Designing a minibinder for a DUF4262 protein

The target is a DUF4262 domain-containing protein from Holophagaceae, possibly a single domain of it: MNLVASAEIPEIIAQLQVSAKEGNASILTIAQDGSPDAEGIRLQFSIDHGVVGLDWVLLGHRNVADQSRIAEMAAALGYQVEERDLEQVRYLRMTGQGIAELGTAIIRDFYGINPATRIPMLTVGFKWDPEAHWN

The starting binder has 87 residues: SAKERLERYLKKLEKMKEELEKKKEKLKSEEERERFKKKTVFVEPIIEVILDDAERIAENYPDDEEIKKIIEEIREKRGKILAIRNS

In silico complex, binder last:
């Protein structure tokens, strides 16, 4: 299990882009204070047609409940928002220049999480290297 | 409840597996198989979201045998779904 800060999202995207394999992904889990049964909020970056985008997967109560506000925020910031359905799982695909800034804005501004707070991250198809020299 | 959420995830994975199997059975050429792989590339990251959420739920009930059984079924279904895509 990896732990990252949202300030590291630019490096996460850089390593994801270098991995260059379609469907490779990085999945950040935003935890909210609450009961042990509280659902995590998921923010995913993935490669599709050579482009890293942000996926808002409609799994879990908070991702579903917040989808319209997330889409509105992304659109207001100039990102493209596309609704997709893959085998019974719906998600929003958001793309545009500087997608790392959207990810950071969601975590910091929408959910109020400090950029230095460590949050869980999974990778799909590549390994996160926290010692990489990207800035 | 925790069990209800886990069972909804398992049911969703079962449906995903069935739909992928049906589509794969209709493929007749290497070109069609390559298109299938490209169109389903996001199956893996979406399944990883499901599994991660399921494992987080299960961590709160480490001694519940029914939850352990459901999480193992989720893991097994994940493996089968990914194999469909990669075969």
């Amino acid at each position: 299990m990896n732990l990252v800060a949202s300030a590291e999202i630019p490096e996460i995207i850089a390593q994801l882009q270098v991995s260059a394999k379609e469907g490779n992904a990085s999945i950040l889990t935003i935890a909210q204070d609450g009961s042990p049964d509280a659902e995590g909020i998921r923010l995913q970056f993935s490669i599709d047609h050579g482009v890293v985008g942000l996926d808002w997967v409609l799994l879990g109560h908070r991702n579903v409940a917040d989808q319209s506000r997330i889409a509105e925020m992304a659109a207001a910031l100039g990102y493209q928002v596309e609704e997709r359905d893959l085998e019974q799982v719906r998600y929003l695909r958001m793309t545009g220049q500087g997608i790392a800034e959207l990810g950071t804005a969601i975590i910091r501004d929408f959910y109020g999480i400090n950029p230095a707070t460590r949050i869980p991250m999974l990778t799909v198809g590549f390994k996160w290297d926290p010692e990489a020299h990207w800035n | 409840s925790a069990k209800e959420r886990l069972e909804r995830y398992l049911k969703k994975l079962e449906k995903m597996k069935e739909e992928l199997e049906k589509k794969k059975e209709k493929l007749k050429s290497e070109e069609e198989r390559e298109r299938f792989k490209k169109k389903t590339v996001f199956v893996e990251p979406i399944i990883e979201v499901i599994l991660d959420d399921a494992e987080r739920i299960a961590e709160n009930y480490p001694d519940d045998e029914e939850i352990k059984k459901i999480i193992e079924e989720i893991r097994e279904k994940r493996g089968k779904i990914l194999a469909i895509r990669n075969s």

The site is a set of target strands and their surrounding loops. The binder's second helix lies across the strands, meeting target A25, I27, R42 and V124, while its first helix reaches the loops carrying target D37, E39, L59 and E87. All structures and binding effects described here are computed predictions, and none is a measurement. Each variant makes replacements in the incumbent, the best design so far, and is compared with it.

1. Problem: Is the variant with M16→L, P45→K and D53→E a better binder than the incumbent? Solution: No, it is predicted to be much poorer. In the first helix, L16 only grazes target E87. In the second, E53 keeps the salt bridge to target R42. Binder P45 rested on target A25, whereas K45 also reaches target G23 and S46, and nearby binder F42 leaves target S46 and I47. A long, charged side chain may crowd this spot, though the replacements cannot be judged separately.

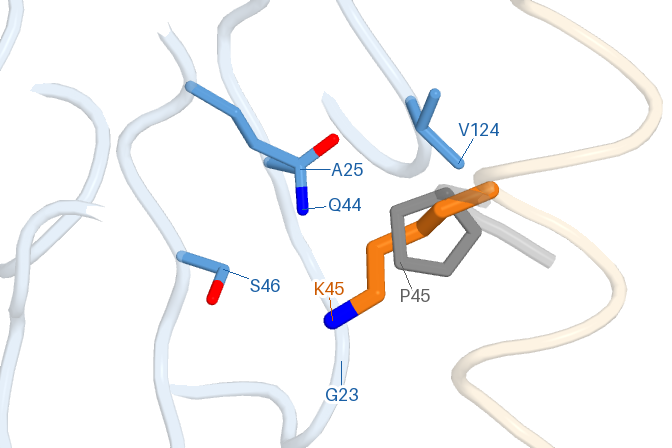
P45→K beside target G23, A25 and S46, with the old side chain gray, the new one orange and target residues blue. The close-ups each come from a single predicted structure, whose polar contacts are dashed; the text follows the consensus of the predictions, so the two can differ.

2. Problem: Do E48→R, V49→K and R56→Q affect binding? Solution: They seem to: predicted binding weakens sharply, and no reliable bound arrangement emerges. In the incumbent's second helix, E48 lies against target V124, V49 against target I27, R42 and L59, and R56 against target T29. Lysine at 49 would put a positive charge among hydrophobic groups and beside an arginine, a plausible but unproven cause.

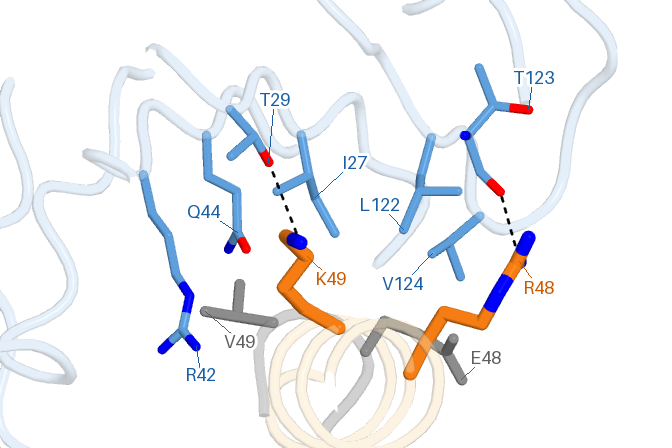
V49→K and E48→R near target I27, R42 and V124.

3. Problem: How would you characterise the impact of D52→E and R56→M on the bound state? Solution: The modelled bound state is destabilised. The longer E52 keeps the salt bridge to target R42 but loses the aspartate's hydrogen bond to target T29. M56 removes a positive charge near target R42, yet also loses touch with T29. The lost contacts may outweigh any relief from repulsion.

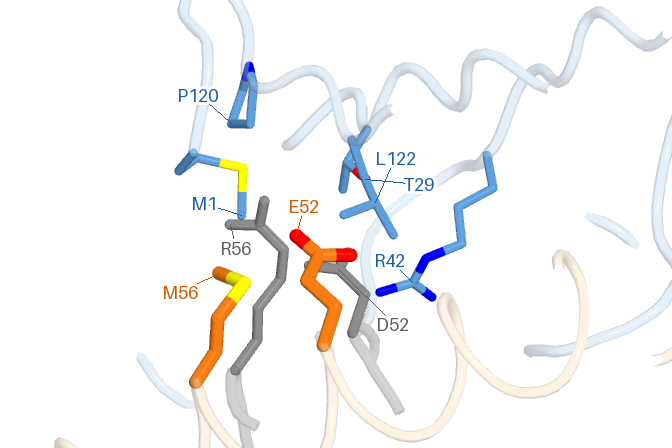
D52→E and R56→M near target T29 and R42.

4. Problem: Could you check whether Y9→T, P45→K and Y61→E make a better binder? Solution: No, they make a far poorer one in the prediction, which finds no dependable placement. Binder Y9 only brushed target L59 and G60, while Y61, in a binder loop, lay against target D37 and hydrogen-bonded to it. Glutamate there could repel that aspartate. P45→K also recurs from variant 1, which raises suspicion without isolating it.

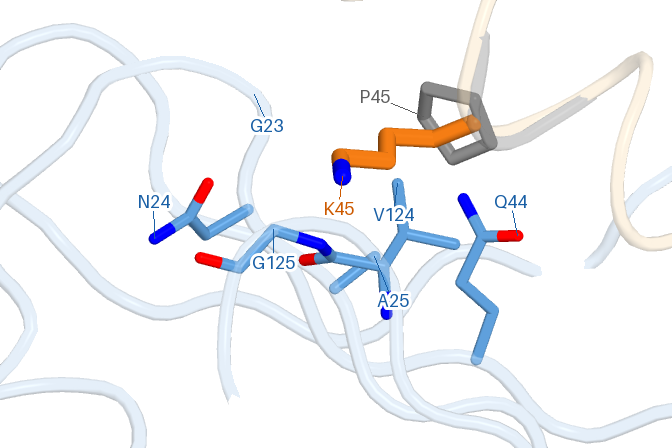
P45→K near target G23, A25 and V124, with the variant laid onto the earlier design's pose.

5. Problem: Do E44→R and D52→V change how the binder holds the target? Solution: Apparently so: predicted binding weakens. R44, in the second helix, lies against target V124 just as the glutamate did. V52 can form neither the hydrogen bond to target T29 nor the salt bridge to target R42, and only skims T29 and L122. Losing those polar contacts is the likelier explanation.

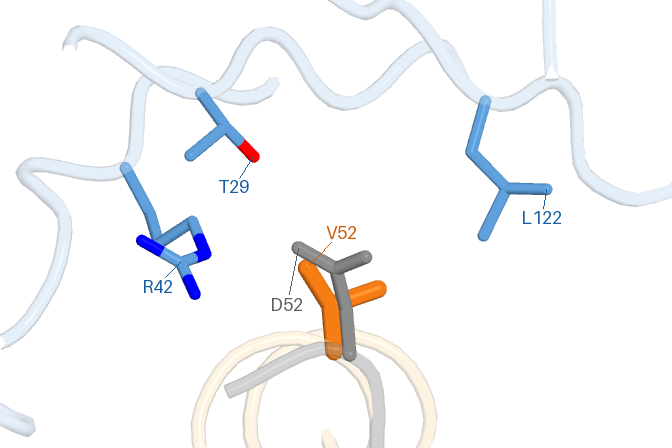
D52→V beside target T29, R42 and L122.

6. Problem: What impact does E19→S have on the bound state? Solution: The modelled bound state is strongly stabilised. Binder E19, in the first helix, held a negative charge close to target E87. The small, neutral serine nestles against E87 and hydrogen-bonds to it, so a likely repulsion becomes an attraction. Farther along, binder R8 gains a salt bridge to target E39 and contact with target H61. This lone replacement earns the credit, and the variant becomes the incumbent.

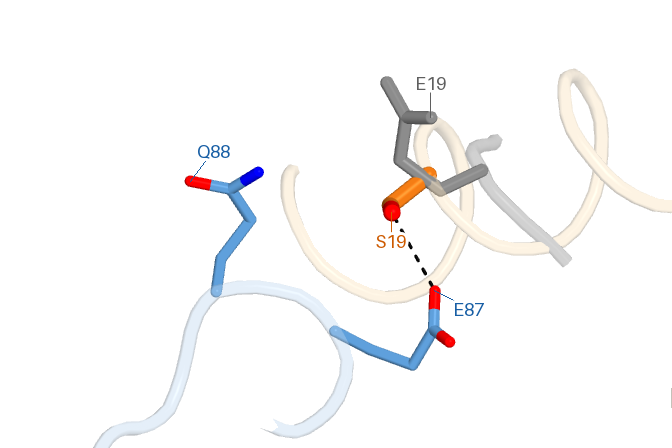
E19→S beside target E87 and Q88.

7. Problem: Is the version with R5→M and M16→R a better binder than the incumbent? Solution: No, it is expected to be much poorer. M5 still lies against target E39 but loses the arginine's hydrogen bond to the backbone of target D37. R16, like the methionine here, hardly touches target E87 and forms no salt bridge. Binder Y9 also loses its hydrogen bond to target R42. Arginine at 5 may help seat the first helix on this acidic loop.

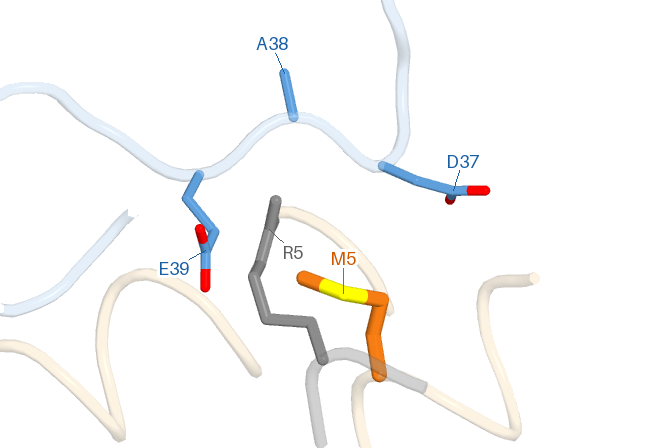
R5→M beside target D37, A38 and E39.

8. Problem: Do E44→R and N60→R affect binding? Solution: They don't appear to, according to the prediction. R44 again rests on target V124. R60, at the end of the second helix, keeps the hydrogen bond to the backbone of target P36 and adds a salt bridge to target D37. Lost contacts, including binder V49 with target L59, may offset that gain. Since E44→R is tolerated here, D52→V looks more responsible for the outcome of variant 5.

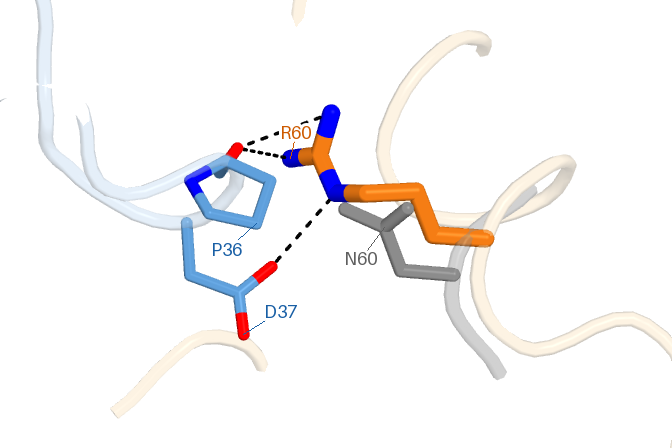
N60→R beside target P36 and D37.

9. Problem: How would you describe the impact of K39→R and E44→R on the bound state? Solution: Its predicted stability is essentially unaltered. Lysine and arginine at binder position 39 both just brush target L86, and R44 keeps the contact with target V124. That contact probably uses the side chain's hydrocarbon stem, which glutamate and arginine both offer.

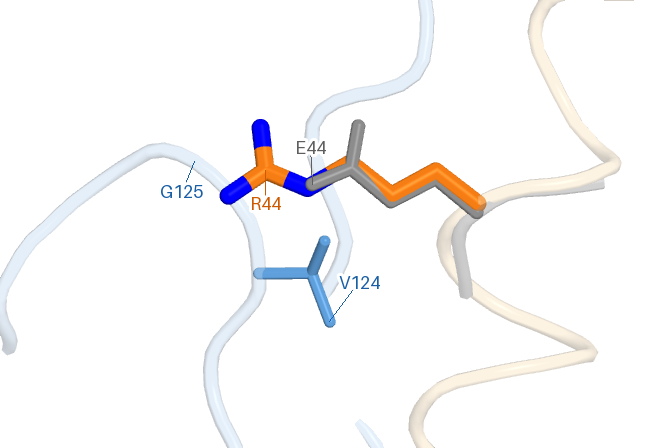
E44→R beside target V124 and G125.

10. Problem: Would you expect A2→V and K12→H to make a better binder? Solution: Yes, the variant is predicted to bind better. In the first helix, the larger V2 settles against target D37, which alanine scarcely reached. H12 stays on target L59 but gives up the lysine's contact with target V89, and binder Y9 gains a hydrogen bond to target E39. The helix may fit more closely, though neither replacement can claim the gain alone. Both pass into the new incumbent.

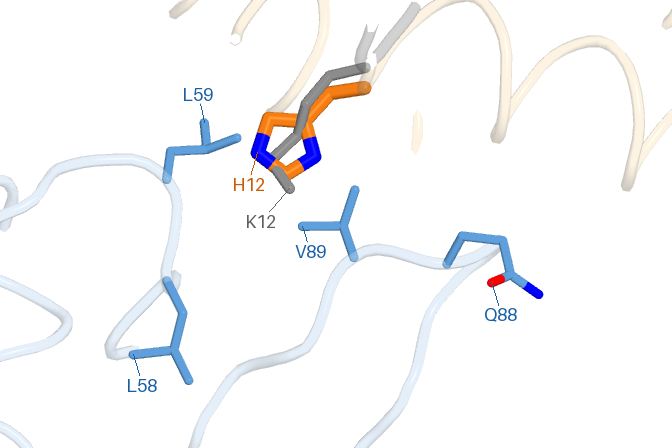
K12→H near target L59, Q88 and V89.

11. Problem: Do K38→R, V41→A and F42→L have any effect on binding? Solution: They seem to: predicted binding improves. All sit in the second helix, where position 38 makes no lasting target contact before or after. A41 touches target E22, whereas valine touched target G23. L42 keeps the phenylalanine's contact with target G23 and trades target I47 and D48 for Y91. Smaller hydrophobic side chains may suit this edge of the site. The replacements are carried forward together.

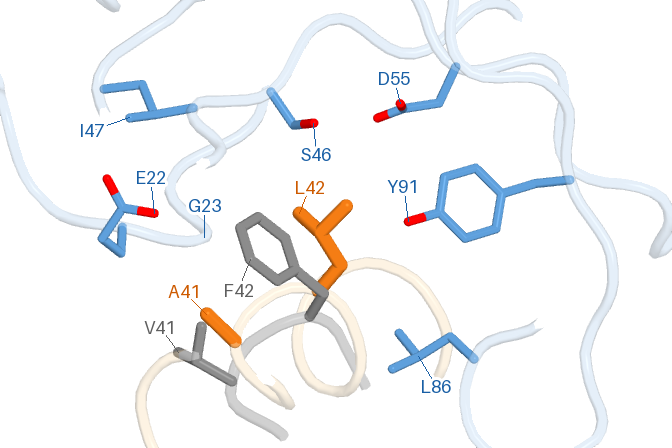
F42→L and V41→A near target E22, G23, I47 and Y91.

12. Problem: What do M16→Q and P45→A do to the bound state? Solution: It is strongly destabilised in the model. Q16 gains a hydrogen bond to the backbone of target E87 but loses the methionine's contact with target V89. Binder P45 fitted against target A25, Q44 and V124, which alanine barely reaches. Poorer hydrophobic packing at either position could be responsible.

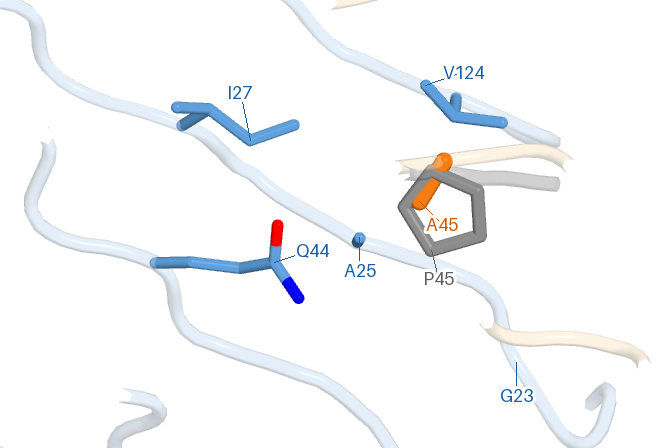
P45→A beside target A25, Q44 and V124.

13. Problem: Does the variant with L20→F, I46→K and I50→V bind better than the incumbent? Solution: No, its predicted binding is far poorer. F20, like leucine, lies against target E87. Binder I46 sat among target V57, L59 and V89. K46 forms a salt bridge with target D55 but leaves L59, from which the shorter V50 also draws back. The new charge pair probably cannot repay the disruption of this hydrophobic patch.

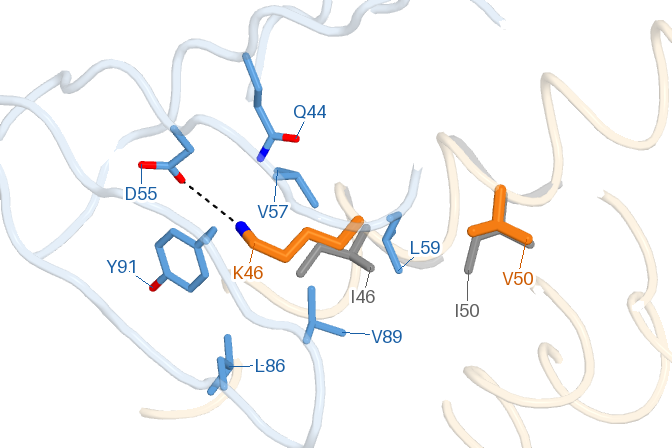
I46→K and I50→V near target D55, V57, L59 and V89.

14. Problem: Does V49→A affect how the binder binds? Solution: It doesn't appear to: predicted binding is about the same. Alanine keeps the contact with target I27 and loses the one with target R42. The extra bulk of valine therefore seems dispensable, although this says little about the lysine in variant 2.

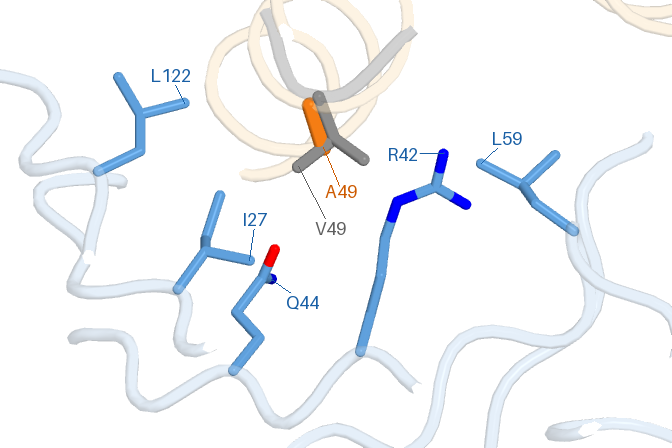
V49→A beside target I27 and R42.

15. Problem: How would you characterise the impact of R8→D and R56→K? Solution: The modelled bound state is about as stable as before. Binder R8 formed a salt bridge with target E39 and hydrogen bonds to target H61 and the L59 backbone, and D8 keeps none of them. Binder position 56 goes from brushing target A38 to no regular contact. Binder T40 and D53 gain packing on target E87 and R42, respectively, but the contacts do not clearly explain why so little changes.

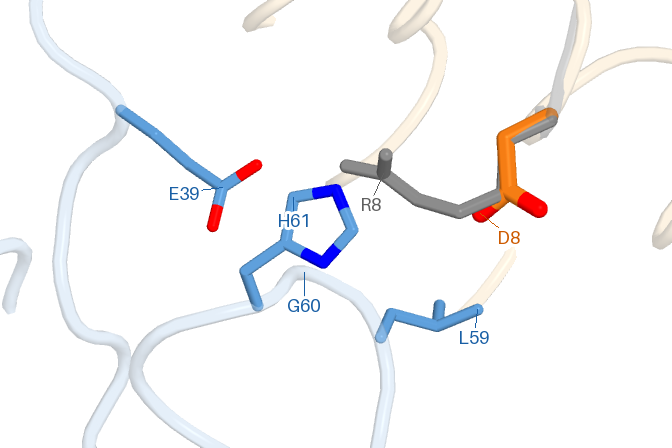
R8→D near target E39, L59 and H61.

16. Problem: Is the version with R5→L and I50→L a better binder? Solution: No, it is predicted to be much poorer. L50 still meets target L59, though with a different shape. L5 stays against target E39 but, like the earlier methionine, loses the hydrogen bond to the backbone of target D37. Binder Y9 again loses its bond to target R42. The repeated pattern points toward position 5 without clearing I50→L.

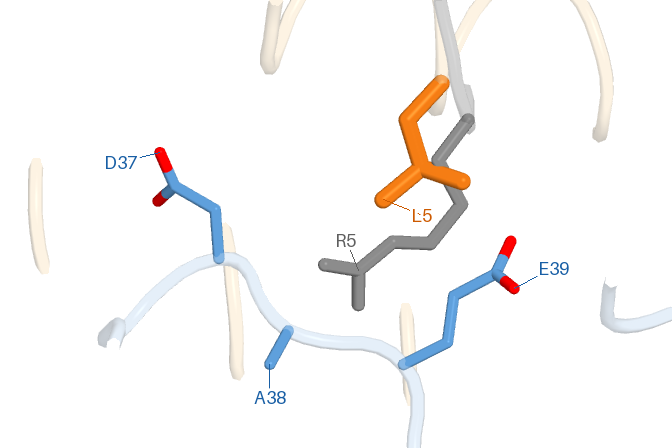
R5→L beside target D37, A38 and E39.

The best design overall is variant 11, which carries A2→V, K12→H, E19→S, K38→R, V41→A and F42→L. It is predicted to bind far better than the starting design, with a confidently modelled interface.

Its sequence is: SVKERLERYLKHLEKMKESLEKKKEKLKSEEERERFKRKTALVEPIIEVILDDAERIAENYPDDEEIKKIIEEIREKRGKILAIRNS

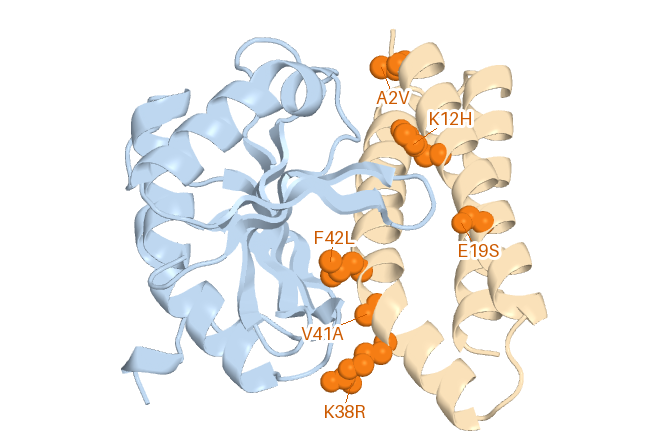
The whole final complex, with the target pale blue, the binder pale orange and side chains that differ from the start as orange spheres.

What does this target want from a binder? Most clearly, the predictions favor a small, neutral hydrogen-bonding residue at binder position 19, where an acid would face target E87. The other preferences come largely from combined replacements and are less certain.

In the binder's first helix, the predictions favor arginine at 5 for the acidic loop bearing target D37 and E39, methionine at 16 against target E87 and V89, and valine at 2 together with histidine at 12. In the second, they favor compact hydrophobic side chains: alanine at 41 with leucine at 42, proline at 45 over target A25, and isoleucines at 46 and 50 around target L59. Aspartate at 52 is preferred to glutamate or valine, although in the final model it simply rests on target L122 while binder D53 pairs with target R42.

Binder positions 8, 39, 44, 56 and 60 tolerate some polar replacements, and 49 accepts alanine. The predictions argue against lysine at 45, 46 or 49 and against a hydrophobic side chain at 5. They also caution against giving up hydrophobic packing for an extra salt bridge or hydrogen bond.